# Substitutions in a minibinder against a carboxypeptidase-like protein

The target is a D-alanyl-D-alanine carboxypeptidase-like protein from Burkholderiales.

Target sequence: MLERTPVGLDEIVETFGSLDVPKFKDRYITPFTLPYPLYYDKEIVHRARCHFLIVDNFLKAFDTLQKNGLSKYVQNYGGIYNDRKVRGKEGKTGKVSTHAWGIAIDLEPKKYPLGSSDRFPDEVVSIFNECGFFYGGDFKGRKDPMHFQFAKGY

Starting binder: QEEEEEEENLRSYFFDVILSSGKRRYFTQLLLKTYTDKEAIRRMEAYLRRKGIKFKRVKIMKKQ

Modelled complex:
Amino acid sequence: MLERTPVGLDEIVETFGSLDVPKFKDRYITPFTLPYPLYYDKEIVHRARCHFLIVDNFLKAFDTLQKNGLSKYVQNYGGIYNDRKVRGKEGKTGKVSTHAWGIAIDLEPKKYPLGSSDRFPDEVVSIFNECGFFYGGDFKGRKDPMHFQFAKGY
Amino acid sequence: QEEEEEEENLRSYFFDVILSSGKRRYFTQLLLKTYTDKEAIRRMEAYLRRKGIKFKRVKIMKKQ
């Protein structure tokens, strides 16, 4: 389990590797079994994929949610790994998504859409924070209250 | 073919580094599979010196 969260893009790349390395997905992205199932739309999700260095950080977060009776707040899965930036949509001048390294997760996307001021309960956020994740509801700019990422200052 | 063969000769090393400040940092490096752990650590140390990063300890956390 990683004990320190990288701060800024340079530390993200140093820690998790450059996205430009050959076969980034094959080298660093691994499946893992969730401690309890989530749902993607109407489909049950038993396994997700993330950067292999933080599998244990994800496992600890979800296991802790379940053991503290908080899993009822975290049921809907929005994704972890995405090997496209913003899917090459508009020429956005934004930064590369942390999902591109497999170090971020979207949860309850219908309840907490991008830009909303709604938030997960503080107990849920604290569990993810203690596992090294930063909460998108705490972004200084546009809030992303569905989003947790293993990166700060980014 | 040649690019694919070069990739087969590389291993990912993951380093847990304590800086001289006491701050912890993690680094991923692609290094030759023929490197011993000692050689990989020396390579990481050389990288840190080139970047001007002062360090106290370099340890291999994982390799694959």
């Amino acid at each position: 389990m990683l004990e320190r969260t990288p701060v800024g893009l340079d530390e993200i790349v140093e820690t998790f590797g450059s996205l430009d390395v050959p076969k980034f997905k094959d080298r660093y992205i691994t499946p893992f079994t969730l401690p309890y199932p989530l749902y993607y739309d109407k489909e049950i999700v038993h396994r997700a994929r993330c950067h292999f260095l933080i599998v244990d950080n994800f496992l600890k977060a979800f296991d802790t949610l379940q053991k503290n009776g908080l899993s009822k707040y975290v049921q809907n899965y929005g994704g972890i790994y995405n090997d496209r930036k913003v899917r090459g949509k508009e020429g956005k001048t934004g930064k590369v998504s942390t999902h591109a390294w497999g170090i971020a997760i979207d949860l309850e996307p219908k309840k907490y859409p991008l830009g909303s001021s709604d938030r997960f309960p503080d107990e849920v956020v604290s569990i993810f924070n203690e596992c090294g994740f930063f909460y998108g509801g705490d972004f200084k700019g546009r809030k992303d209250p569905m989003h947790f990422q293993f990166a700060k200052g980014y | 073919q040649e690019e694919e063969e070069e990739e087969e000769n590389l291993r990912s090393y993951f380093f847990d580094v304590i800086l001289s400040s006491g701050k912890r940092r993690y680094f991923t490096q692609l290094l030759l599979k023929t490197y011993t752990d000692k050689e990989a650590i020396r390579r990481m140390e050389a990288y840190l010196r080139r970047k001007g990063i002062k360090f106290k300890r370099v340890k291999i956390m994982k390799k694959q």

All structures and binding outcomes here were computed, not measured.

## The second strand and its neighbours

The first mutant changed the binder's Lys23 to Glu, Thr28 to Met and Gln64 to Arg. Against the starting design, the prediction was better binding, making it the incumbent, the design on which later mutants were built until one beat it. Glu23 gained a salt bridge with target Arg4, and Arg64 a hydrogen bond to target Arg27's backbone. Met28 kept the backbone pairing with target Glu14 but lost threonine's other contacts. The gains plausibly outweighed that loss.

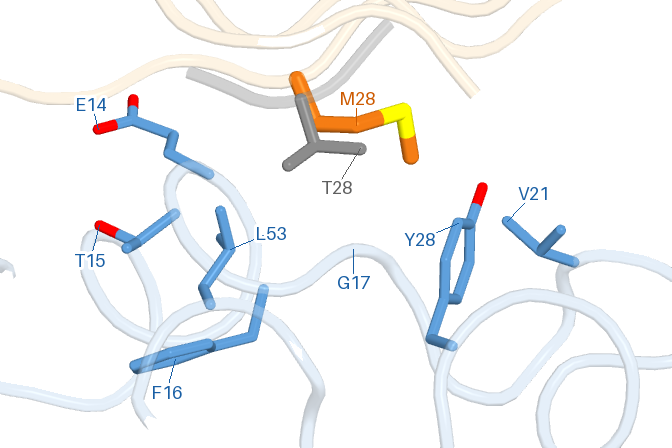
Thr28 to Met near target Glu14, Thr15 and Tyr28, with the old side chain gray, the new one orange and target residues blue. Only one of the repeated predictions is pictured each time, with dashes for its possible hydrogen bonds; only those that persist from model to model count as bonds in the text.

With Glu23 to Arg, Met28 to His and Arg57 to Ser introduced, predicted binding weakened greatly. His28 gained a hydrogen bond to target Tyr28, and position 57 stayed out of contact. Arg23, however, gave up the salt bridge to target Arg4, suggesting that a positive charge suited this spot poorly.

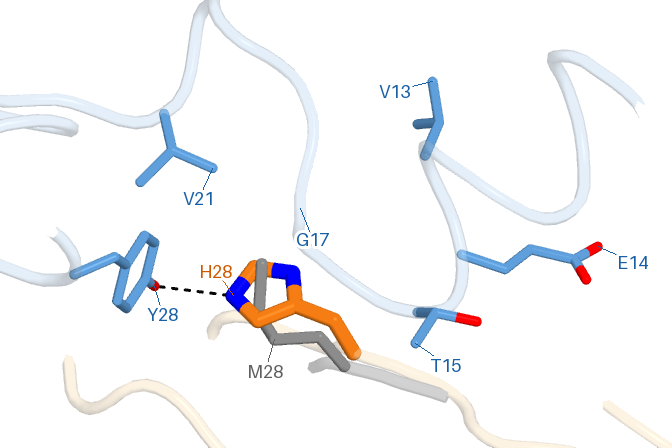
Met28 to His near target Glu14, Gly17 and Tyr28.

The mutant combining Glu4 to Lys, Phe27 to Tyr and Met61 to Pro was predicted to bind far worse. The binder docked differently: Tyr27 lay against target Lys95 instead of Glu14, and position 61 left target Leu2. Proline lacks a backbone NH and may have disturbed the third strand.

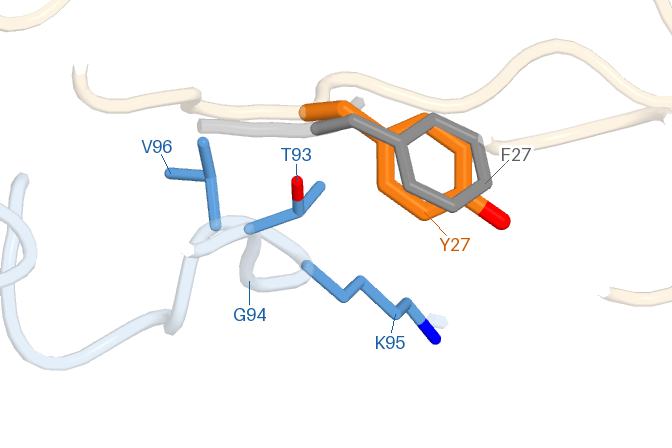
Phe27 to Tyr near target Lys95, with the old binder laid onto the new pose.

Following Phe14 to Met, Phe27 to Thr and Arg64 to Gly, the target was expected to be bound far more weakly, and no reliable docking emerged. Phe14, on the first strand, had rested against target Tyr28, Phe52 and Leu53, and Phe27 against target Glu14. Removing both rings and the terminal arginine probably sacrificed too much packing.

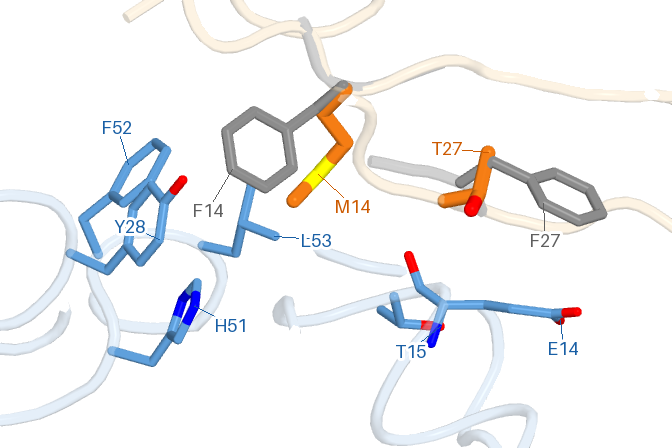
Phe14 to Met and Phe27 to Thr, laid onto the earlier pose near target Glu14, Tyr28 and Phe52.

For Arg25 to Asn, Tyr26 to Lys and Arg64 to Leu, the forecast was far worse than the incumbent, with no trustworthy placement. Arg25 had paired with target Glu11, a salt bridge neutral asparagine cannot make. Tyr26 had nestled among target Leu2, Arg4 and Thr15, where lysine would bring like charges together.

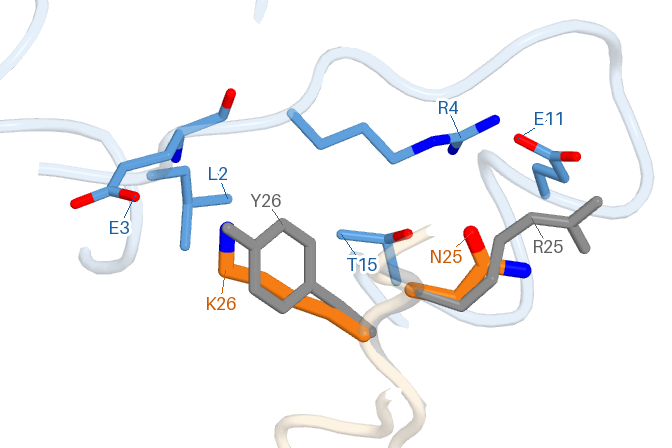
Tyr26 to Lys and Arg25 to Asn, laid onto the earlier pose near target Arg4, Glu11 and Thr15.

## Around target Arg27, Tyr28 and Phe52

When Ser12 to Gly and Tyr35 to Asn were introduced, predicted binding improved, and this mutant became the incumbent. Gly12 lost serine's hydrogen bond to target Tyr28, but backbone hydrogen bonds appeared from binder Leu10 to target Arg27 and from binder Arg64 to target Tyr28. Removing the side chain perhaps let the chains settle closer, although Asn35, in a loop without target contacts, could have contributed.

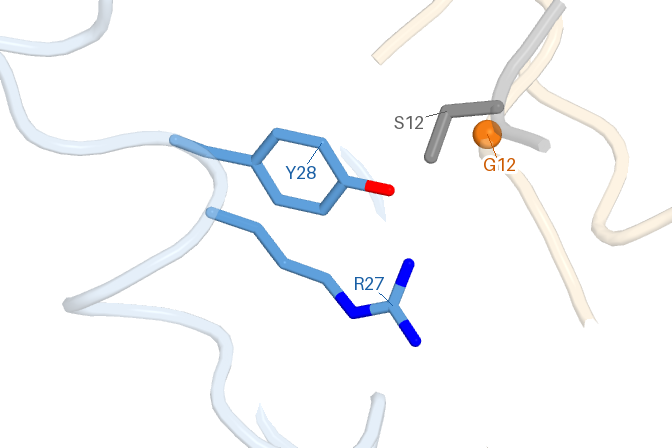
Ser12 to Gly beside target Arg27 and Tyr28.

The mutant carrying Arg24 to Glu, Met61 to Phe and Arg64 to Gln was computed to bind far worse. Gln64 reproduced arginine's contacts, and Phe61 reached target Leu53 as well as Leu2. The clearest loss was Arg24's salt bridge with target Glu3, which now faced another acid.

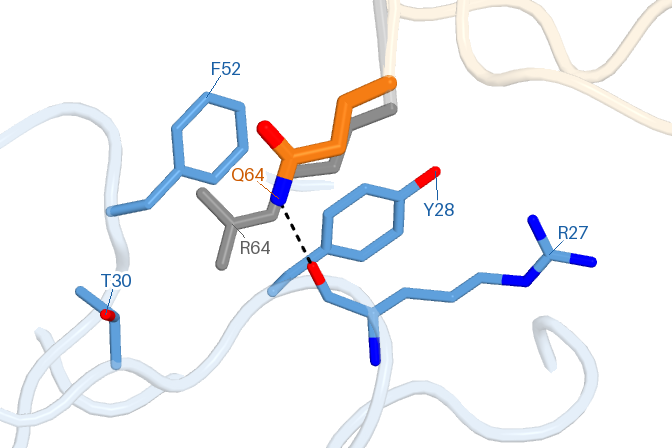
Arg64 to Gln near target Arg27, Tyr28 and Phe52.

After Glu7 to Asp and Arg64 to Gln, modelled binding fell far below the incumbent's. Asp7, in the first helix, still touched target Pro22 and Arg27, while Gln64 lost the backbone hydrogen bond to target Tyr28. Such modest contact changes did not explain so large a drop.

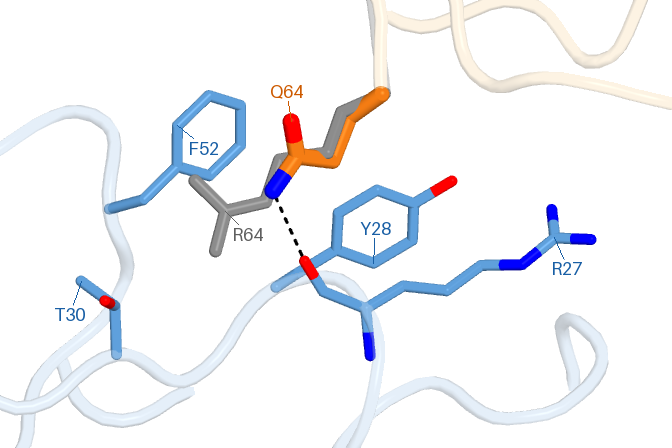
Arg64 to Gln beside target Arg27, Tyr28 and Phe52.

For Glu8 to Gln, Phe14 to Val and Glu23 to Gln, the predicted result was a tie, so the incumbent stayed. Val14 held target Phe52 and Leu53 but not Tyr28, and Gln23 touched target Arg4 without a salt bridge. Binder Met28 gained packing on target Phe16 and Phe52, possibly compensating. Neither the ring nor the charge was indispensable here.

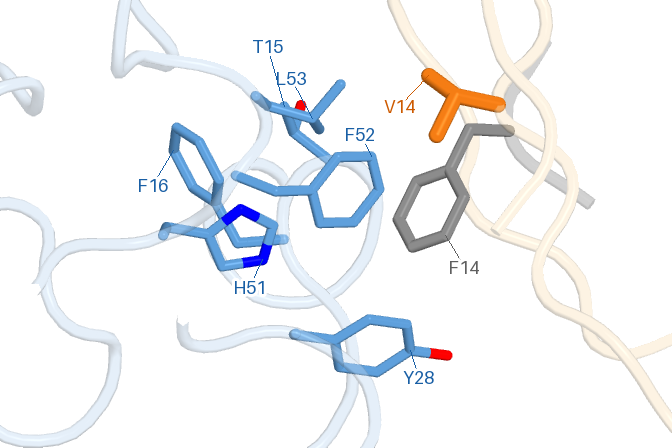
Phe14 to Val near target Tyr28, Phe52 and Leu53.

Introducing Phe14 to Trp and Phe27 to Leu weakened predicted binding sharply. Both kept their packing partners, and Trp14 added a hydrogen bond to target Thr15's backbone. Yet binder Arg25 lost its salt bridge with target Glu14, and binder Leu10 its bond to target Arg27. The altered shapes may have shifted the interface.

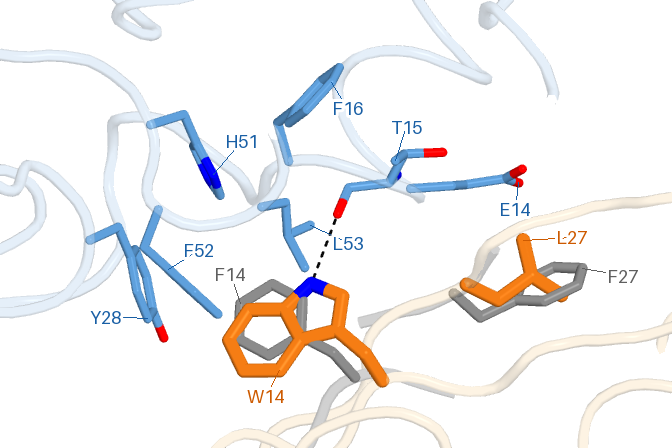
Phe14 to Trp and Phe27 to Leu near target Glu14, Thr15 and Phe52.

## The first and second strands

The mutant with Glu7 to Gln, Tyr26 to His and Leu30 to Trp was predicted to bind far worse, and its position on the target was uncertain. Leu30 had fitted against target Val21, where tryptophan may have been too bulky. Shrinking Tyr26 and neutralizing Glu7, beside target Arg27, could have added to the damage.

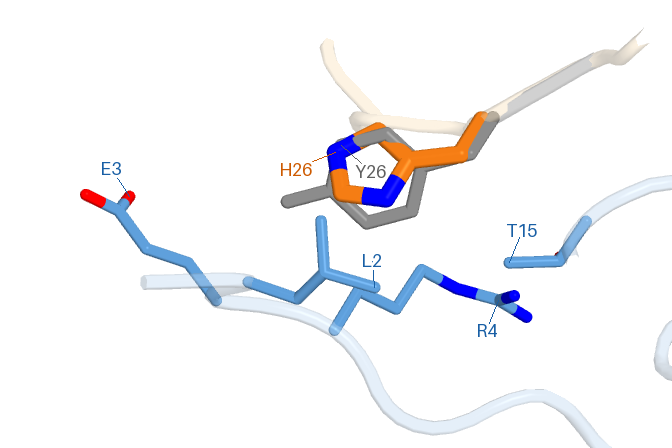
Tyr26 to His, laid onto the earlier pose near target Leu2, Arg4 and Thr15.

Following Glu8 to Leu, Phe14 to His and Arg24 to Trp, binding was expected to be far poorer, with no dependable docking. Glu8 had only grazed the target. More plausibly, polar histidine suited the oily patch at target Phe52 and Leu53 badly, while tryptophan could not replace the salt bridge to target Glu3.

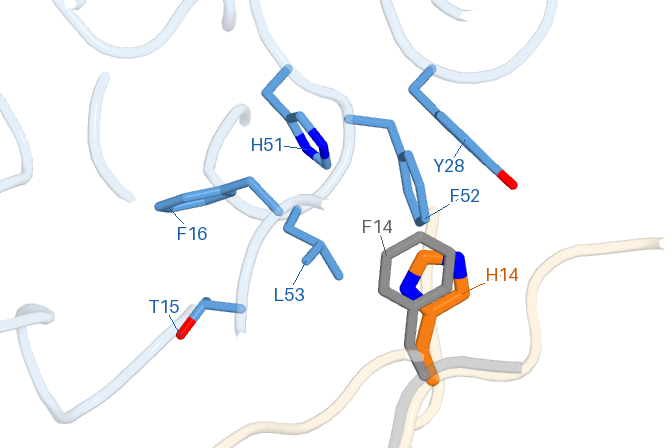
Phe14 to His, laid onto the earlier pose near target Tyr28, Phe52 and Leu53.

For Glu7 to Asp, Arg11 to Ala and Tyr26 to His, the prediction was worse than the incumbent. The shorter Asp7 lost target Pro22 and its bond to target Arg27, while position 11 remained marginal. His26 kept tyrosine's packing partners but not its hydrogen bond to target Glu3's backbone. The complex persisted, so His26 alone probably did not explain the earlier uncertain docking.

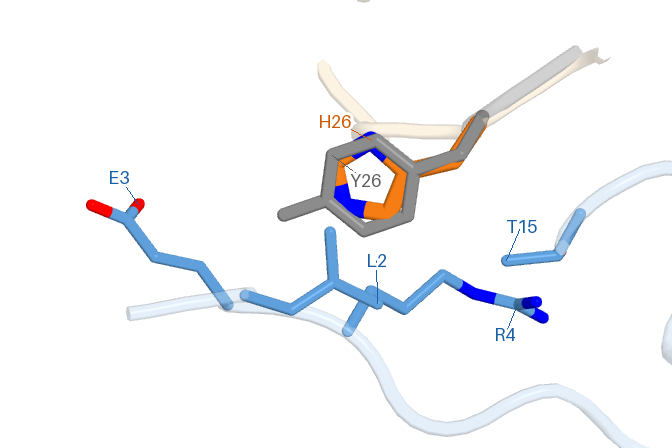
Tyr26 to His among target Leu2, Glu3, Arg4 and Thr15.

With Gly12 to Ala, Phe14 to Pro and Met28 to Glu, computed binding dropped steeply and no convincing complex formed. Proline may have distorted the first strand, and Glu28 would have placed an acid where methionine's backbone paired with the acidic target Glu14.

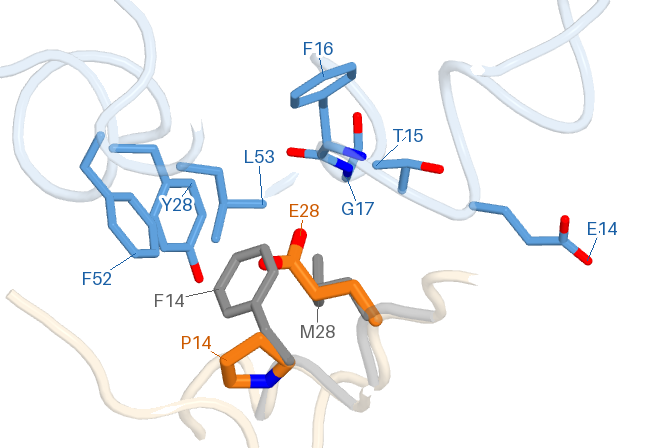
Met28 to Glu and Phe14 to Pro, laid onto the earlier pose near target Glu14, Gly17 and Phe52.

## The third strand and adjoining contacts

The mutant bearing Arg11 to Glu, Met44 to Gln and Lys62 to Ala was predicted to bind better, and it became the incumbent. Glu11 only brushed target Arg27, Gln44 in the second helix had no lasting contact, and Ala62 touched target Phe52 as lysine had. Binder Tyr26 and Arg64 gained hydrogen bonds with target Arg4 and Arg27, respectively. Less positive charge near target Arg27 may have helped, but no substitution was tested alone.

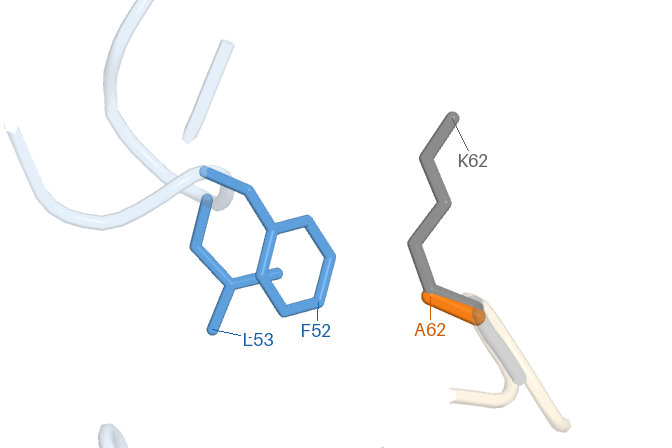
Lys62 to Ala beside target Phe52 and Leu53.

After Tyr26 to Pro, Leu30 to Val and Arg64 to His, the target was predicted to be held far more weakly. Val30 and His64 kept their packing partners, but Pro26 lost tyrosine's contacts with target Glu3, Arg4 and Thr15. Binder Arg24 and Arg25 also lost their salt bridges to target Glu3 and Glu11, suggesting that proline disrupted this stretch of strand.

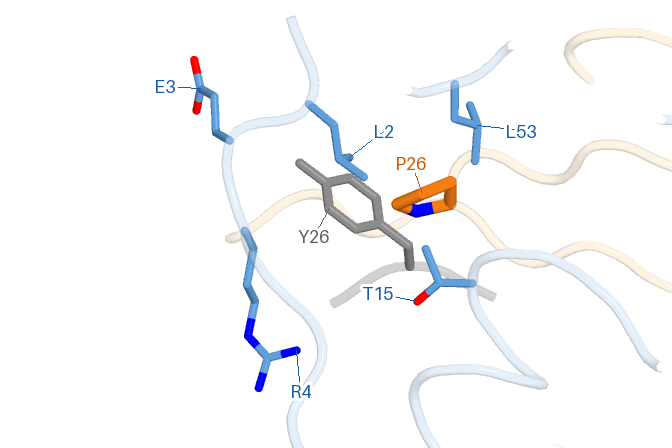
Tyr26 to Pro near target Leu2, Arg4, Thr15 and Leu53.

For Glu23 to Arg, Arg24 to Tyr and Met61 to Leu, the modelled outcome was far worse. Arg23 found target Glu11 but put its charge near target Arg4, Tyr24 forfeited the salt bridge to target Glu3, and Leu61 no longer reached target Leu2. The new ion pair apparently could not offset these costs.

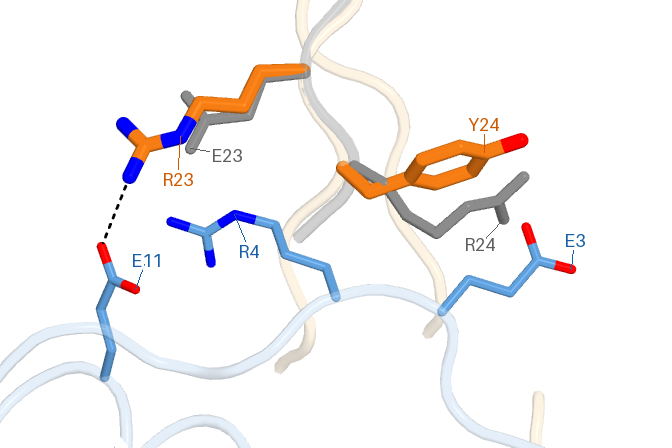
Arg24 to Tyr and Glu23 to Arg near target Glu3, Arg4 and Glu11.

Once Gly12 to Trp, Phe14 to Leu and Arg64 to Met were introduced, expected binding weakened greatly and no credible docking remained. Tryptophan probably crowded target Arg27 and Tyr28, which glycine had just skimmed. Valine's earlier tolerance at position 14 made leucine a less likely culprit.

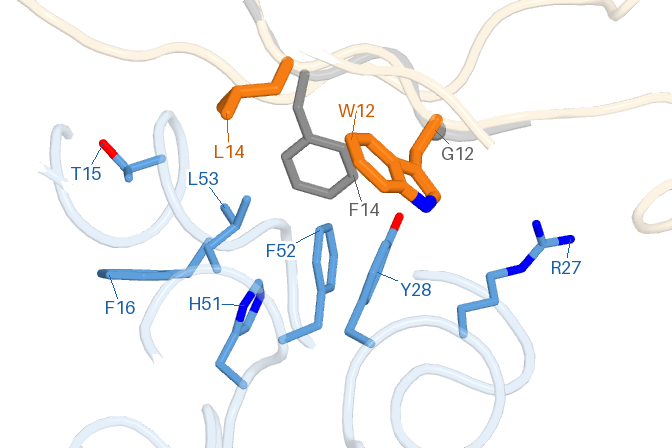
Phe14 to Leu and Gly12 to Trp, laid onto the earlier pose near target Arg27, Tyr28 and Phe52.

## The whole interface

The best design was the incumbent carrying Glu11, Gly12, Glu23, Met28, Asn35, Gln44, Ala62 and Arg64. It was predicted to bind far better than the start, with a confidently modelled interface.

Final binder: QEEEEEEENLEGYFFDVILSSGERRYFMQLLLKTNTDKEAIRRQEAYLRRKGIKFKRVKIMAKR

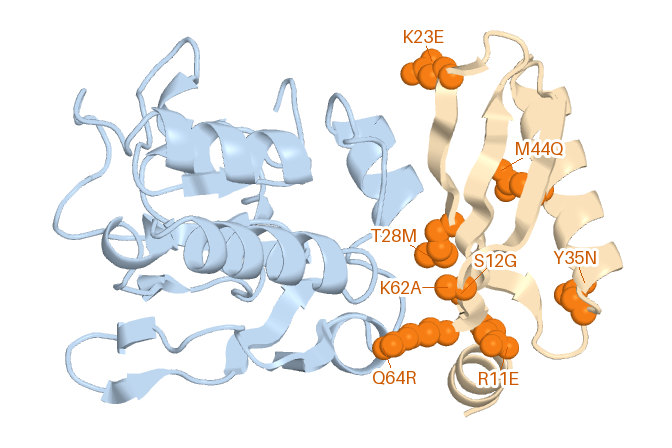
The final complex, with the target pale blue, the binder pale orange and side chains differing from the start as orange spheres.

Because substitutions came in groups, preferences for individual positions remained inferences. The predictions favored an intact second strand, with Arg24 and Arg25 meeting target Glu3, Glu11 and Glu14, and Glu23, or perhaps glutamine, facing target Arg4. Tyr26 supplied packing and hydrogen bonds around target Arg4, Phe27 lay against target Glu14, and Met28 paired with that residue's backbone.

Elsewhere they favored hydrophobic side chains of moderate size: Phe14 or possibly valine against target Phe52 and Leu53, Met61 against target Leu2, and Leu30 against target Val21. Around target Arg27 and Tyr28, they favored Glu7, a tiny Gly12 and Arg64. They argued against proline in the strands, arginine at 23, losing the positive charge at 24, and tryptophan at 12, 14 or 30.